Editing a nanobody against a Moritella TetR regulator

The target is a TetR family transcriptional regulator from Moritella.

Target sequence: MPRPKQNEHTREALIEVGIKHISQHGYHGTGIKQILDELKVPKGSFYNYFNSKEAFVAELIEADMHAQAKQMQPLLDNANLNPIEKLRALFEKQRQKYSEQQGKQGCLVASVANDIGNSSELCQQAMQRSVKALNTLLSGLISDAQAQQLIRTDLPAKQLATLMWTAWEGSLIEMKIAGNTDNLTQITDFIFDDILKAS

Starting nanobody, numbered sequentially rather than by an antibody scheme: QVQLQESGGGLVQPGGSLRLSCAASGGIFVFAALSWVRQAPGEGREWVSSISLVLGRTFYADSVKGRFTIARDNVKNTLYLLMDSLKSDDTAVYYCAKGVEVKKIEDFDHWGQGTQVTVSS

Predicted complex (target, then binder):
């Protein structure tokens, strides 16, 4: 008789630990053996769960975005928050996540992109879906905020969203260099109090 | 706030085709999985199909694989269900639903009012 529940539990644990290791050490800096050893999974059994490291990492990217979506959606559904309040809450939730990790884990997508870029079609497509979802979210909230006259209206929402995203990702690089998360509050304050401010 | 409105139901003969639509408004849907769920008379709700942009995938119940196609128009923010080769067993009220999870009806957090599909000769 098959044992799909035990296999799925182990598969999920591999994904969770994989996200941690890749986010901290990158694609090239993460060995499959390290993940198996942490979970005490038998050597050679990795390929019972995943066809390749590439397939595994593509699934990590999807699982990470799914987990973020699960955390973000209640904020997005909160009718008591205006679009800028939603944006602030989203960035604050991200800051809290990185602070709990003591600035040791960066953005999973950025870590994979930096190491393998476009050399893996499977990972590239997963990264593209994640980034597109986040840019669409930011652009939509900014556009709604502009319609409500809450922020500047002289620049396109898509360009402001791109600037916000790239500035945030740059701050995560700085976070890893500095070894602390102090700059994450500084970049979000600059974005919301200066960059988005109506002129 | 979040509103889901189904349309496109009706009476169709066995072997026929029908397209259901669900207009989504009042929220942010880019992270949401959008799903079709149906309820036949006197029965519980049965998950039919889901689409998730985050997972980059579509999902189908075994009972409809190969006959139904789910699609999403992100510009119009509209969900579709293209139903081909309809059978009498497909007769049900079809609901559009929103959630982060796929397949798990208990995790869906917003529902439309439903549209009746009747397959009979």
């Amino acid at each position: 008789m098959p044992r799909p529940k035990q296999n799925e539990h182990t598969r999920e644990a591999l994904i969770e630990v994989g996200i941690k290791h890749i986010s901290q050490h990158g694609y090239h800096g993460t060995g499959i053996k390290q993940i198996l050893d942490e979970l005490k999974v038998p050597k050679g059994s990795f390929y019972n769960y995943f066809n390749s490291k590439e397939a595994f990492v593509a699934e990590l990217i999807e699982a990470d975005m799914h987990a973020q979506a699960k955390q973000m959606q209640p904020l997005l559904d909160n009718a008591n928050l205006n679009p800028i309040e939603k944006l602030r809450a989203l960035f604050e939730k991200q800051r809290q996540k990185y602070s709990e990790q003591q600035g040791k884990q960066g953005c999973l997508v950025a870590s994979v992109a930096n190491d393998i870029g476009n050399s893996s079609e499977l990972c590239q497509q997963a990264m593209q879906r994640s980034v597109k979802a986040l840019n669409t979210l930011l652009s939509g909230l900014i556009s709604d905020a502009q319609a409500q006259q809450l922020i500047r209206t002289d620049l396109p929402a898509k360009q402001l969203a791109t600037l916000m995203w790239t500035a945030w990702e740059g701050s995560l690089i700085e976070m890893k260099i500095a070894g602390n998360t102090d700059n994450l509050t500084q970049i979000t304050d600059f974005i919301f109090d200066d960059i988005l401010k109506a002129s | 706030q979040v509103q889901l409105q189904e349309s496109g139901g009706g009476l169709v003969q066995p072997g026929g085709s029908l397209r259901l639509s669900c207009a989504a408004s009042g929220g942010i849907f880019v992270f949401a999985a959008l799903s079709w769920v149906r309820q036949a008379p006197g029965e519980g709700r049965e998950w039919v199909s889901s689409i998730s942009l985050v997972l980059g995938r579509t999902f189908y119940a075994d009972s409809v694989k190969g006959r139904f196609t789910i699609a999403r128009d992100n510009v119009k923010n509209t969900l579709y269900l293209l139903m081909d080769s309809l059978k009498s067993d497909d007769t049900a009220v079809y609901y559009c639903a929103k959630g982060v999870e796929v397949k798990k009806i208990e995790d869906f957090d917003h529902w439309g009012q439903g549209t009746q599909v009747t397959v009979s000769s």

Nothing here is measured in an experiment; all structures and binding effects are computed predictions.

Problem. In the binder's CDR1, I28 makes a backbone hydrogen bond to target Q73 and rests against L76, L137 and L141. Binder F31 lies among target M65, A69, M72, L76, A133 and L137. Gain, loss or no change from I28N+F31L?

Solution. A large predicted gain. N28 keeps target Q73 and L76 and adds a backbone hydrogen bond to D77, while L31 retains the ring's partners except L76. A smaller side chain may let the loop settle better against these helices, though neither edit can be credited alone. This variant becomes the template, the design on which further edits are made.

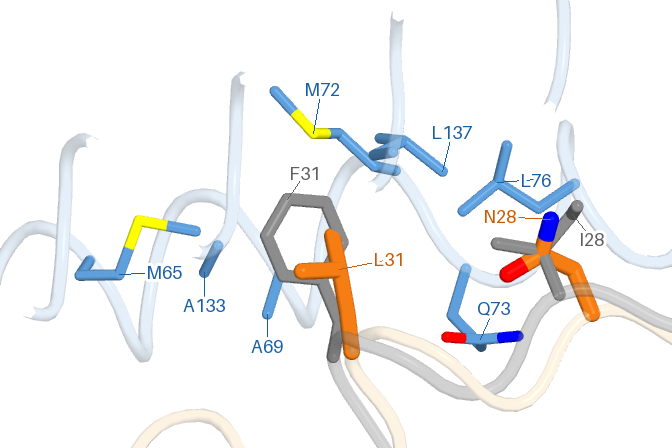
I28N+F31L near target M65, Q73, L76 and L137, with old side chains gray, new ones orange and target residues blue. Dashes in these pictures mark polar contacts in a single prediction; only those that persist from model to model count as bonds in the text.

Problem. Binder L31 sits against target M65, A69, M72, A133 and L137, while binder A32 grazes target Q73. Could you kindly tell me whether L31D+A32L improves affinity?

Solution. No, predicted affinity drops steeply, and no reliable bound arrangement emerges. Burying a charged aspartate in a hydrophobic patch is the likely cost, although added bulk at 32 may contribute.

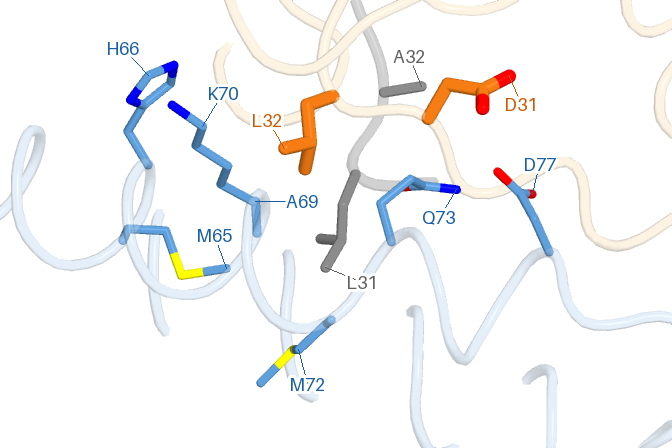
L31D+A32L overlaid on the template's pose, near target M65, A69, M72 and Q73.

Problem. Binder G27 brushes target D77, and binder E101 forms a salt bridge with target K70 in the starting design. Judge G27K+E101D: does binding drop?

Solution. Yes, predicted binding drops sharply. The variant cannot be placed with confidence, so explanations are tentative: the loop may need glycine's flexibility, or the shorter acid may reach the lysine poorly.

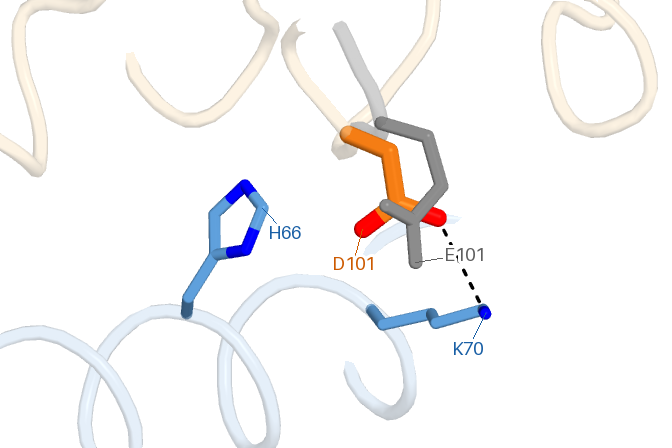
E101D beside target H66 and K70.

Problem. R57 in the binder's CDR2 forms a salt bridge with target E62. V100 in CDR3 touches target H66, A69, K70 and Q73, with a backbone hydrogen bond to H66. Would R57K+V100Q bind less well than the template?

Solution. No, it is predicted to bind about as well. K57 loses the bridge. Q100 keeps the backbone bond and trades some packing for a hydrogen bond to target Q73, while binder L53 meets target A133. Gains and losses may cancel, and the template stays.

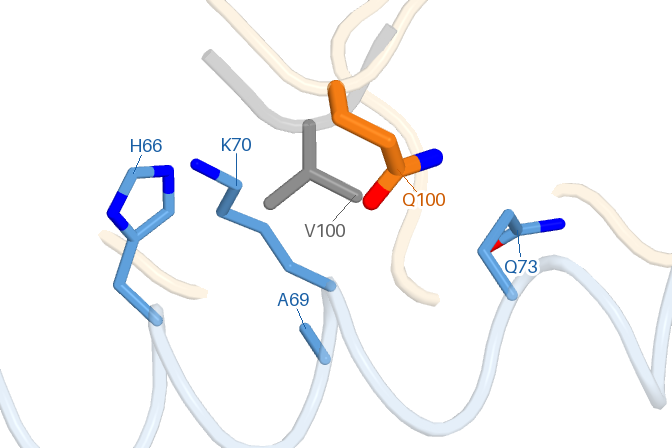
V100Q among target H66, A69, K70 and Q73.

Problem. Binder V30 leans on target T136 and L137, next to binder L31 in the hydrophobic patch. Does V30I+L31F outperform the template?

Solution. No, it is predicted to underperform badly. I30 keeps only target T136, although F31 adds target L76 and L134. Enlarging both neighbors may crowd the loop, so touching more residues need not mean fitting better.

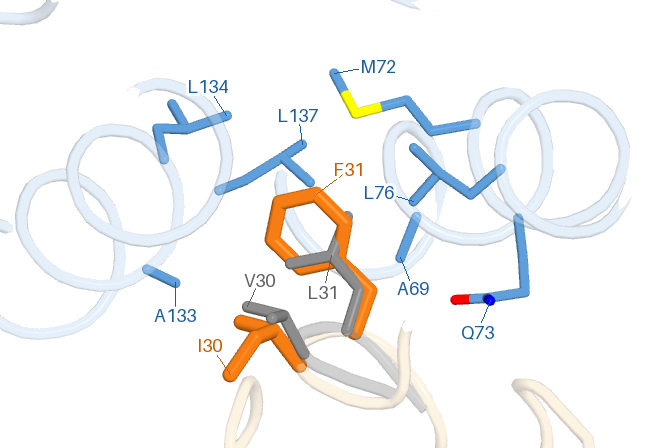
V30I+L31F with target L76, A133, L134 and L137.

Problem. Binder N28 has backbone hydrogen bonds to target Q73 and D77 and touches L76. Binder K98 pairs with the charge of target D77. How does N28V+K98Y stack up against the template?

Solution. Far behind it in predicted binding, with no dependable model of the complex. Tyrosine cannot replace lysine's salt bridge, and branched valine may alter the loop backbone, so both edits could undermine the hold on target D77.

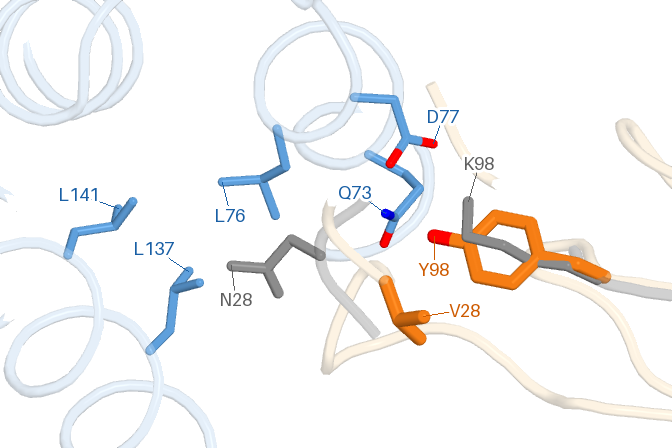
N28V+K98Y superimposed on the template's pose, near target Q73, L76 and D77.

Problem. L55 in the binder's CDR2 touches target E62, while D107 in its CDR3 has no lasting partner. Gain, loss or no change from L55Y+D107E?

Solution. A predicted gain. Y55 spreads across target E62, M65 and R129 and hydrogen bonds to S130. E107 forms a salt bridge with target K70, and binder V54 meets target A133. Greater reach plausibly helps at either edited site, and both edits enter the template.

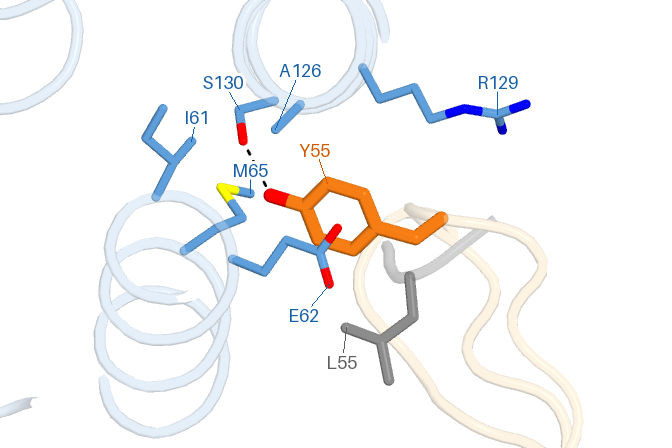
L55Y beside target E62, M65, R129 and S130.

Problem. Binder L31 now contacts target M65, A69, M72 and L137, and binder V100 contacts target A69, K70 and Q73. Would you be so good as to say whether L31Y+V100L improves affinity?

Solution. No, computed affinity falls a long way, and the binder's placement becomes uncertain. A large ring with a polar tip probably suits the hydrophobic patch poorly, though leucine at 100 may share the blame.

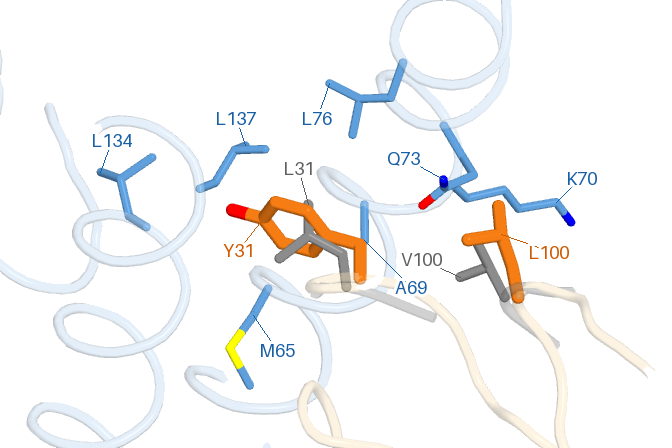
L31Y+V100L near target M65, A69, K70, Q73 and L137.

Problem. Binder V54 touches target A133, and binder R57 bridges to target E62. Judge V54W+R57H: does binding drop?

Solution. No, predicted binding holds steady. W54 adds target E62, M65 and R129, but H57 has no stable partner. Binder Y55 leaves target M65 and switches its hydrogen bond from S130 to E62. The new packing seems only to offset the losses, and the template is unchanged.

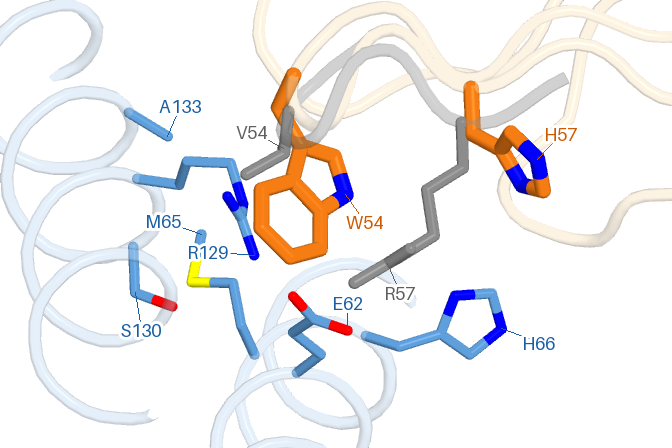
V54W+R57H with target E62, M65, R129 and A133.

Problem. Binder Y55 engages target E62, M65, R129 and S130, while binder V100 lies against target A69, K70 and Q73. Would Y55L+V100E bind less well than the template?

Solution. Yes, far less well by prediction, and no trustworthy pose appears. Losing the ring probably costs packing, and glutamate may be hard to bury against the helix even with target K70 nearby.

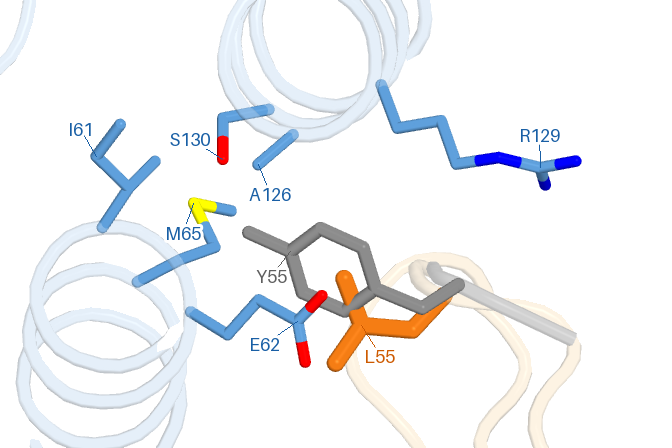
Y55L mapped onto the template's pose, beside target E62, M65, R129 and S130.

Problem. Binder V54 reaches only target A133, and binder G56 makes no consistent contact. Does V54M+G56D outperform the template?

Solution. Yes, it is predicted to outperform, and it becomes the new template. M54 spans target M65, H66 and A133, whereas D56 finds no steady partner. Elsewhere, binder V2 meets target D77, binder R57 nears the like charge of target R129, and binder L31 and Y55 lose target M72 and M65, respectively. Flexible methionine filling a gap is a plausible explanation, but an indirect effect of D56 cannot be excluded.

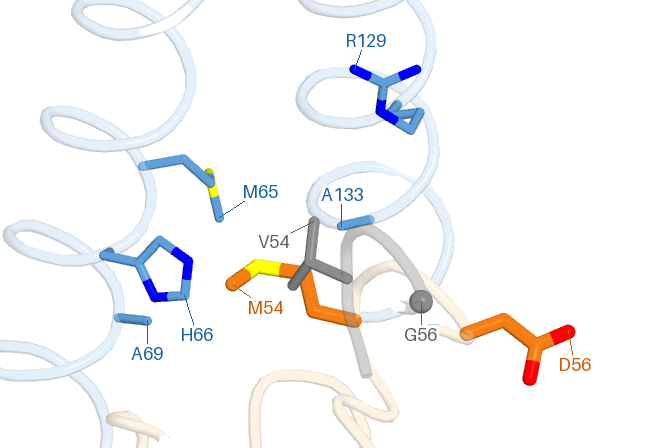
V54M+G56D near target M65, H66, R129 and A133.

Problem. Binder G27 skims target D77, and binder M54 covers target M65, H66 and A133. How does G27N+M54V stack up against the template?

Solution. Far behind it, according to the prediction. V54 retains only target A133. N27 hydrogen bonds to target D144, and binder N28 and V30 pick up contacts too. However, target D77 loses binder V2 and its backbone bond with binder N28, and the binder's acidic D109 lies close to it. Both the shorter side chain at 54 and a rearranged CDR1 may hurt.

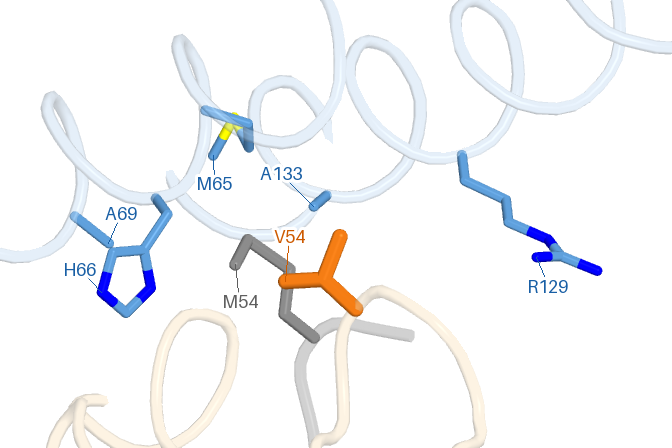
M54V beside target M65, H66 and A133.

Problem. Binder M54 lies on target M65, H66 and A133, and binder Y55 on target E62 and R129. Gain, loss or no change from M54L+Y55F?

Solution. Essentially no predicted change, so the template stays. L54 keeps target M65, F55 touches target E62 and H66, and binder L31 regains target M72. The tyrosine hydroxyl appears dispensable in this setting.

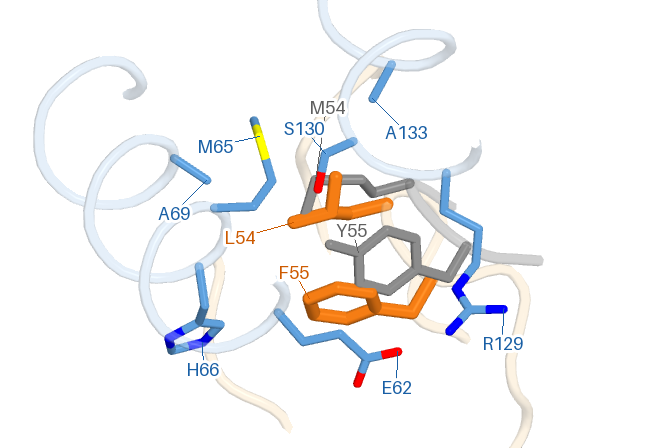
M54L+Y55F among target E62, M65, H66 and R129.

Problem. Binder N28 contacts target Q73, L76 and D77, while binder Y55 rests on target E62 and R129. May I ask whether N28T+Y55L improves affinity?

Solution. No, predicted affinity drops. T28 lacks the backbone bond to target D77, and L55 scarcely reaches the ring's former partners. Binder L31 also gains target M72 but loses M65 and A133. A looser fit in either loop could account for the result.

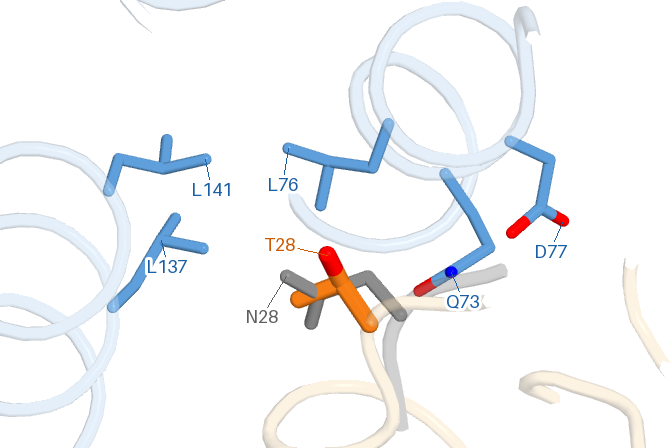
N28T next to target Q73, L76 and D77.

Problem. Return to binder M54, on target M65, H66 and A133, and binder Y55, on target E62 and R129. Judge M54L+Y55L: does binding drop?

Solution. Yes, modelled binding drops. L54 holds only target M65, L55 makes just glancing contact, and binder R57 loses its bridge to target E62. This variant differs from M54L+Y55F only at 55, which isolates a preference for phenylalanine over leucine there, probably because the ring reaches farther across the surface.

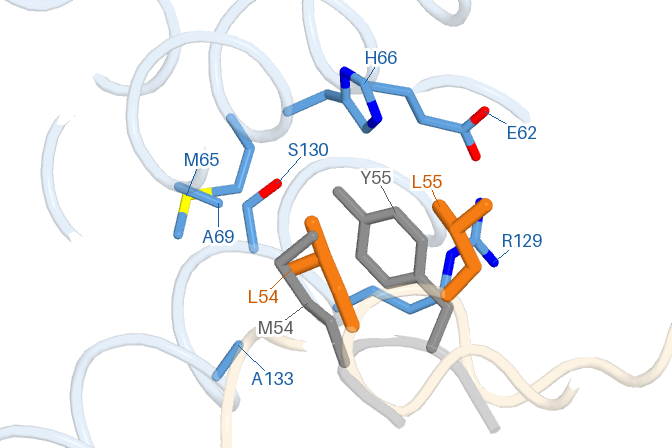
M54L+Y55L with target E62, M65, H66 and R129.

Problem. Binder V100 nestles against target H66, A69, K70 and Q73, while binder E101 now only grazes target K70. Would V100L+E101Y bind less well than the template?

Solution. Yes, it is expected to bind much less well. L100 loses target Q73, and Y101 settles on target H66. The salt bridges from binder R57 to target E62 and from binder E107 to target K70 both disappear, suggesting that added bulk disturbs the wider interface.

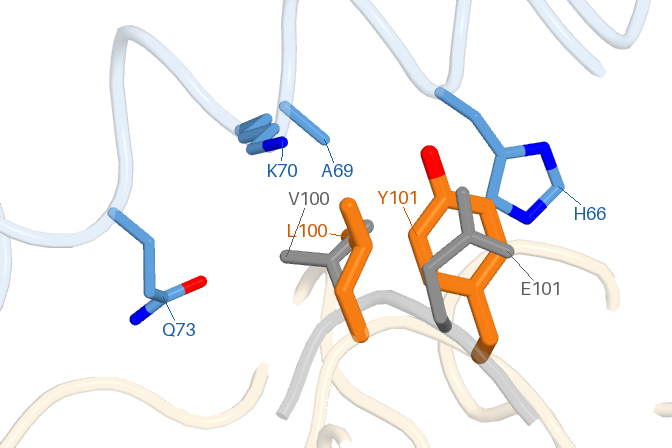
V100L+E101Y beside target H66, A69, K70 and Q73.

The best design overall carries I28N+F31L+V54M+L55Y+G56D+D107E. It is predicted to bind far better than the start, with a confidently modelled interface.

Final sequence: QVQLQESGGGLVQPGGSLRLSCAASGGNFVLAALSWVRQAPGEGREWVSSISLMYDRTFYADSVKGRFTIARDNVKNTLYLLMDSLKSDDTAVYYCAKGVEVKKIEEFDHWGQGTQVTVSS

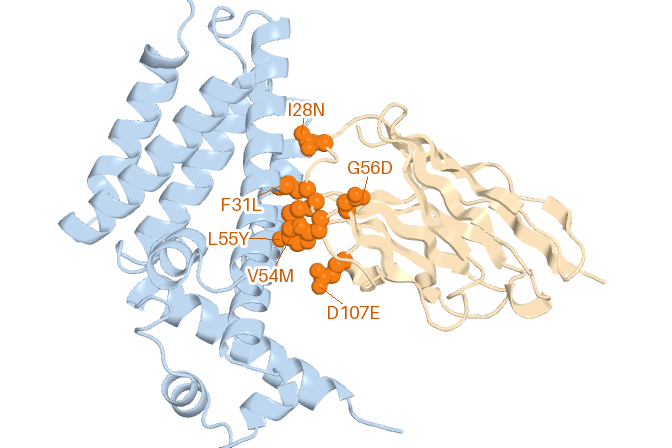
The whole final complex, with the target pale blue, the binder pale orange and side chains that differ from the start as orange spheres.

What, then, does this target want? In CDR1, the predictions favor modest hydrophobic side chains: binder L31 on target M65, A69, A133 and L137, and binder V30 on target T136 and L137. Beside them they favor N28, with its backbone bonds to target Q73 and D77. In CDR2 they favor methionine at 54 against target M65 and H66, with leucine tolerated alongside F55, and an aromatic ring at 55 against target E62. In CDR3, compact V100 suits the target helix from H66 to Q73, and glutamine appears tolerable. Salt bridges surround this packing, from binder R57, K98 and E107 to target E62, D77 and K70, respectively, although the first can be lost without a net predicted cost when other contacts are added.

The predictions disfavor charge or aromatic rings at binder position 31, leucine at 55, leucine or glutamate at 100, and replacing G27 or K98. Because the edits come in pairs, most of these warnings apply to combinations, and the preference for a ring at 55 has the most direct support.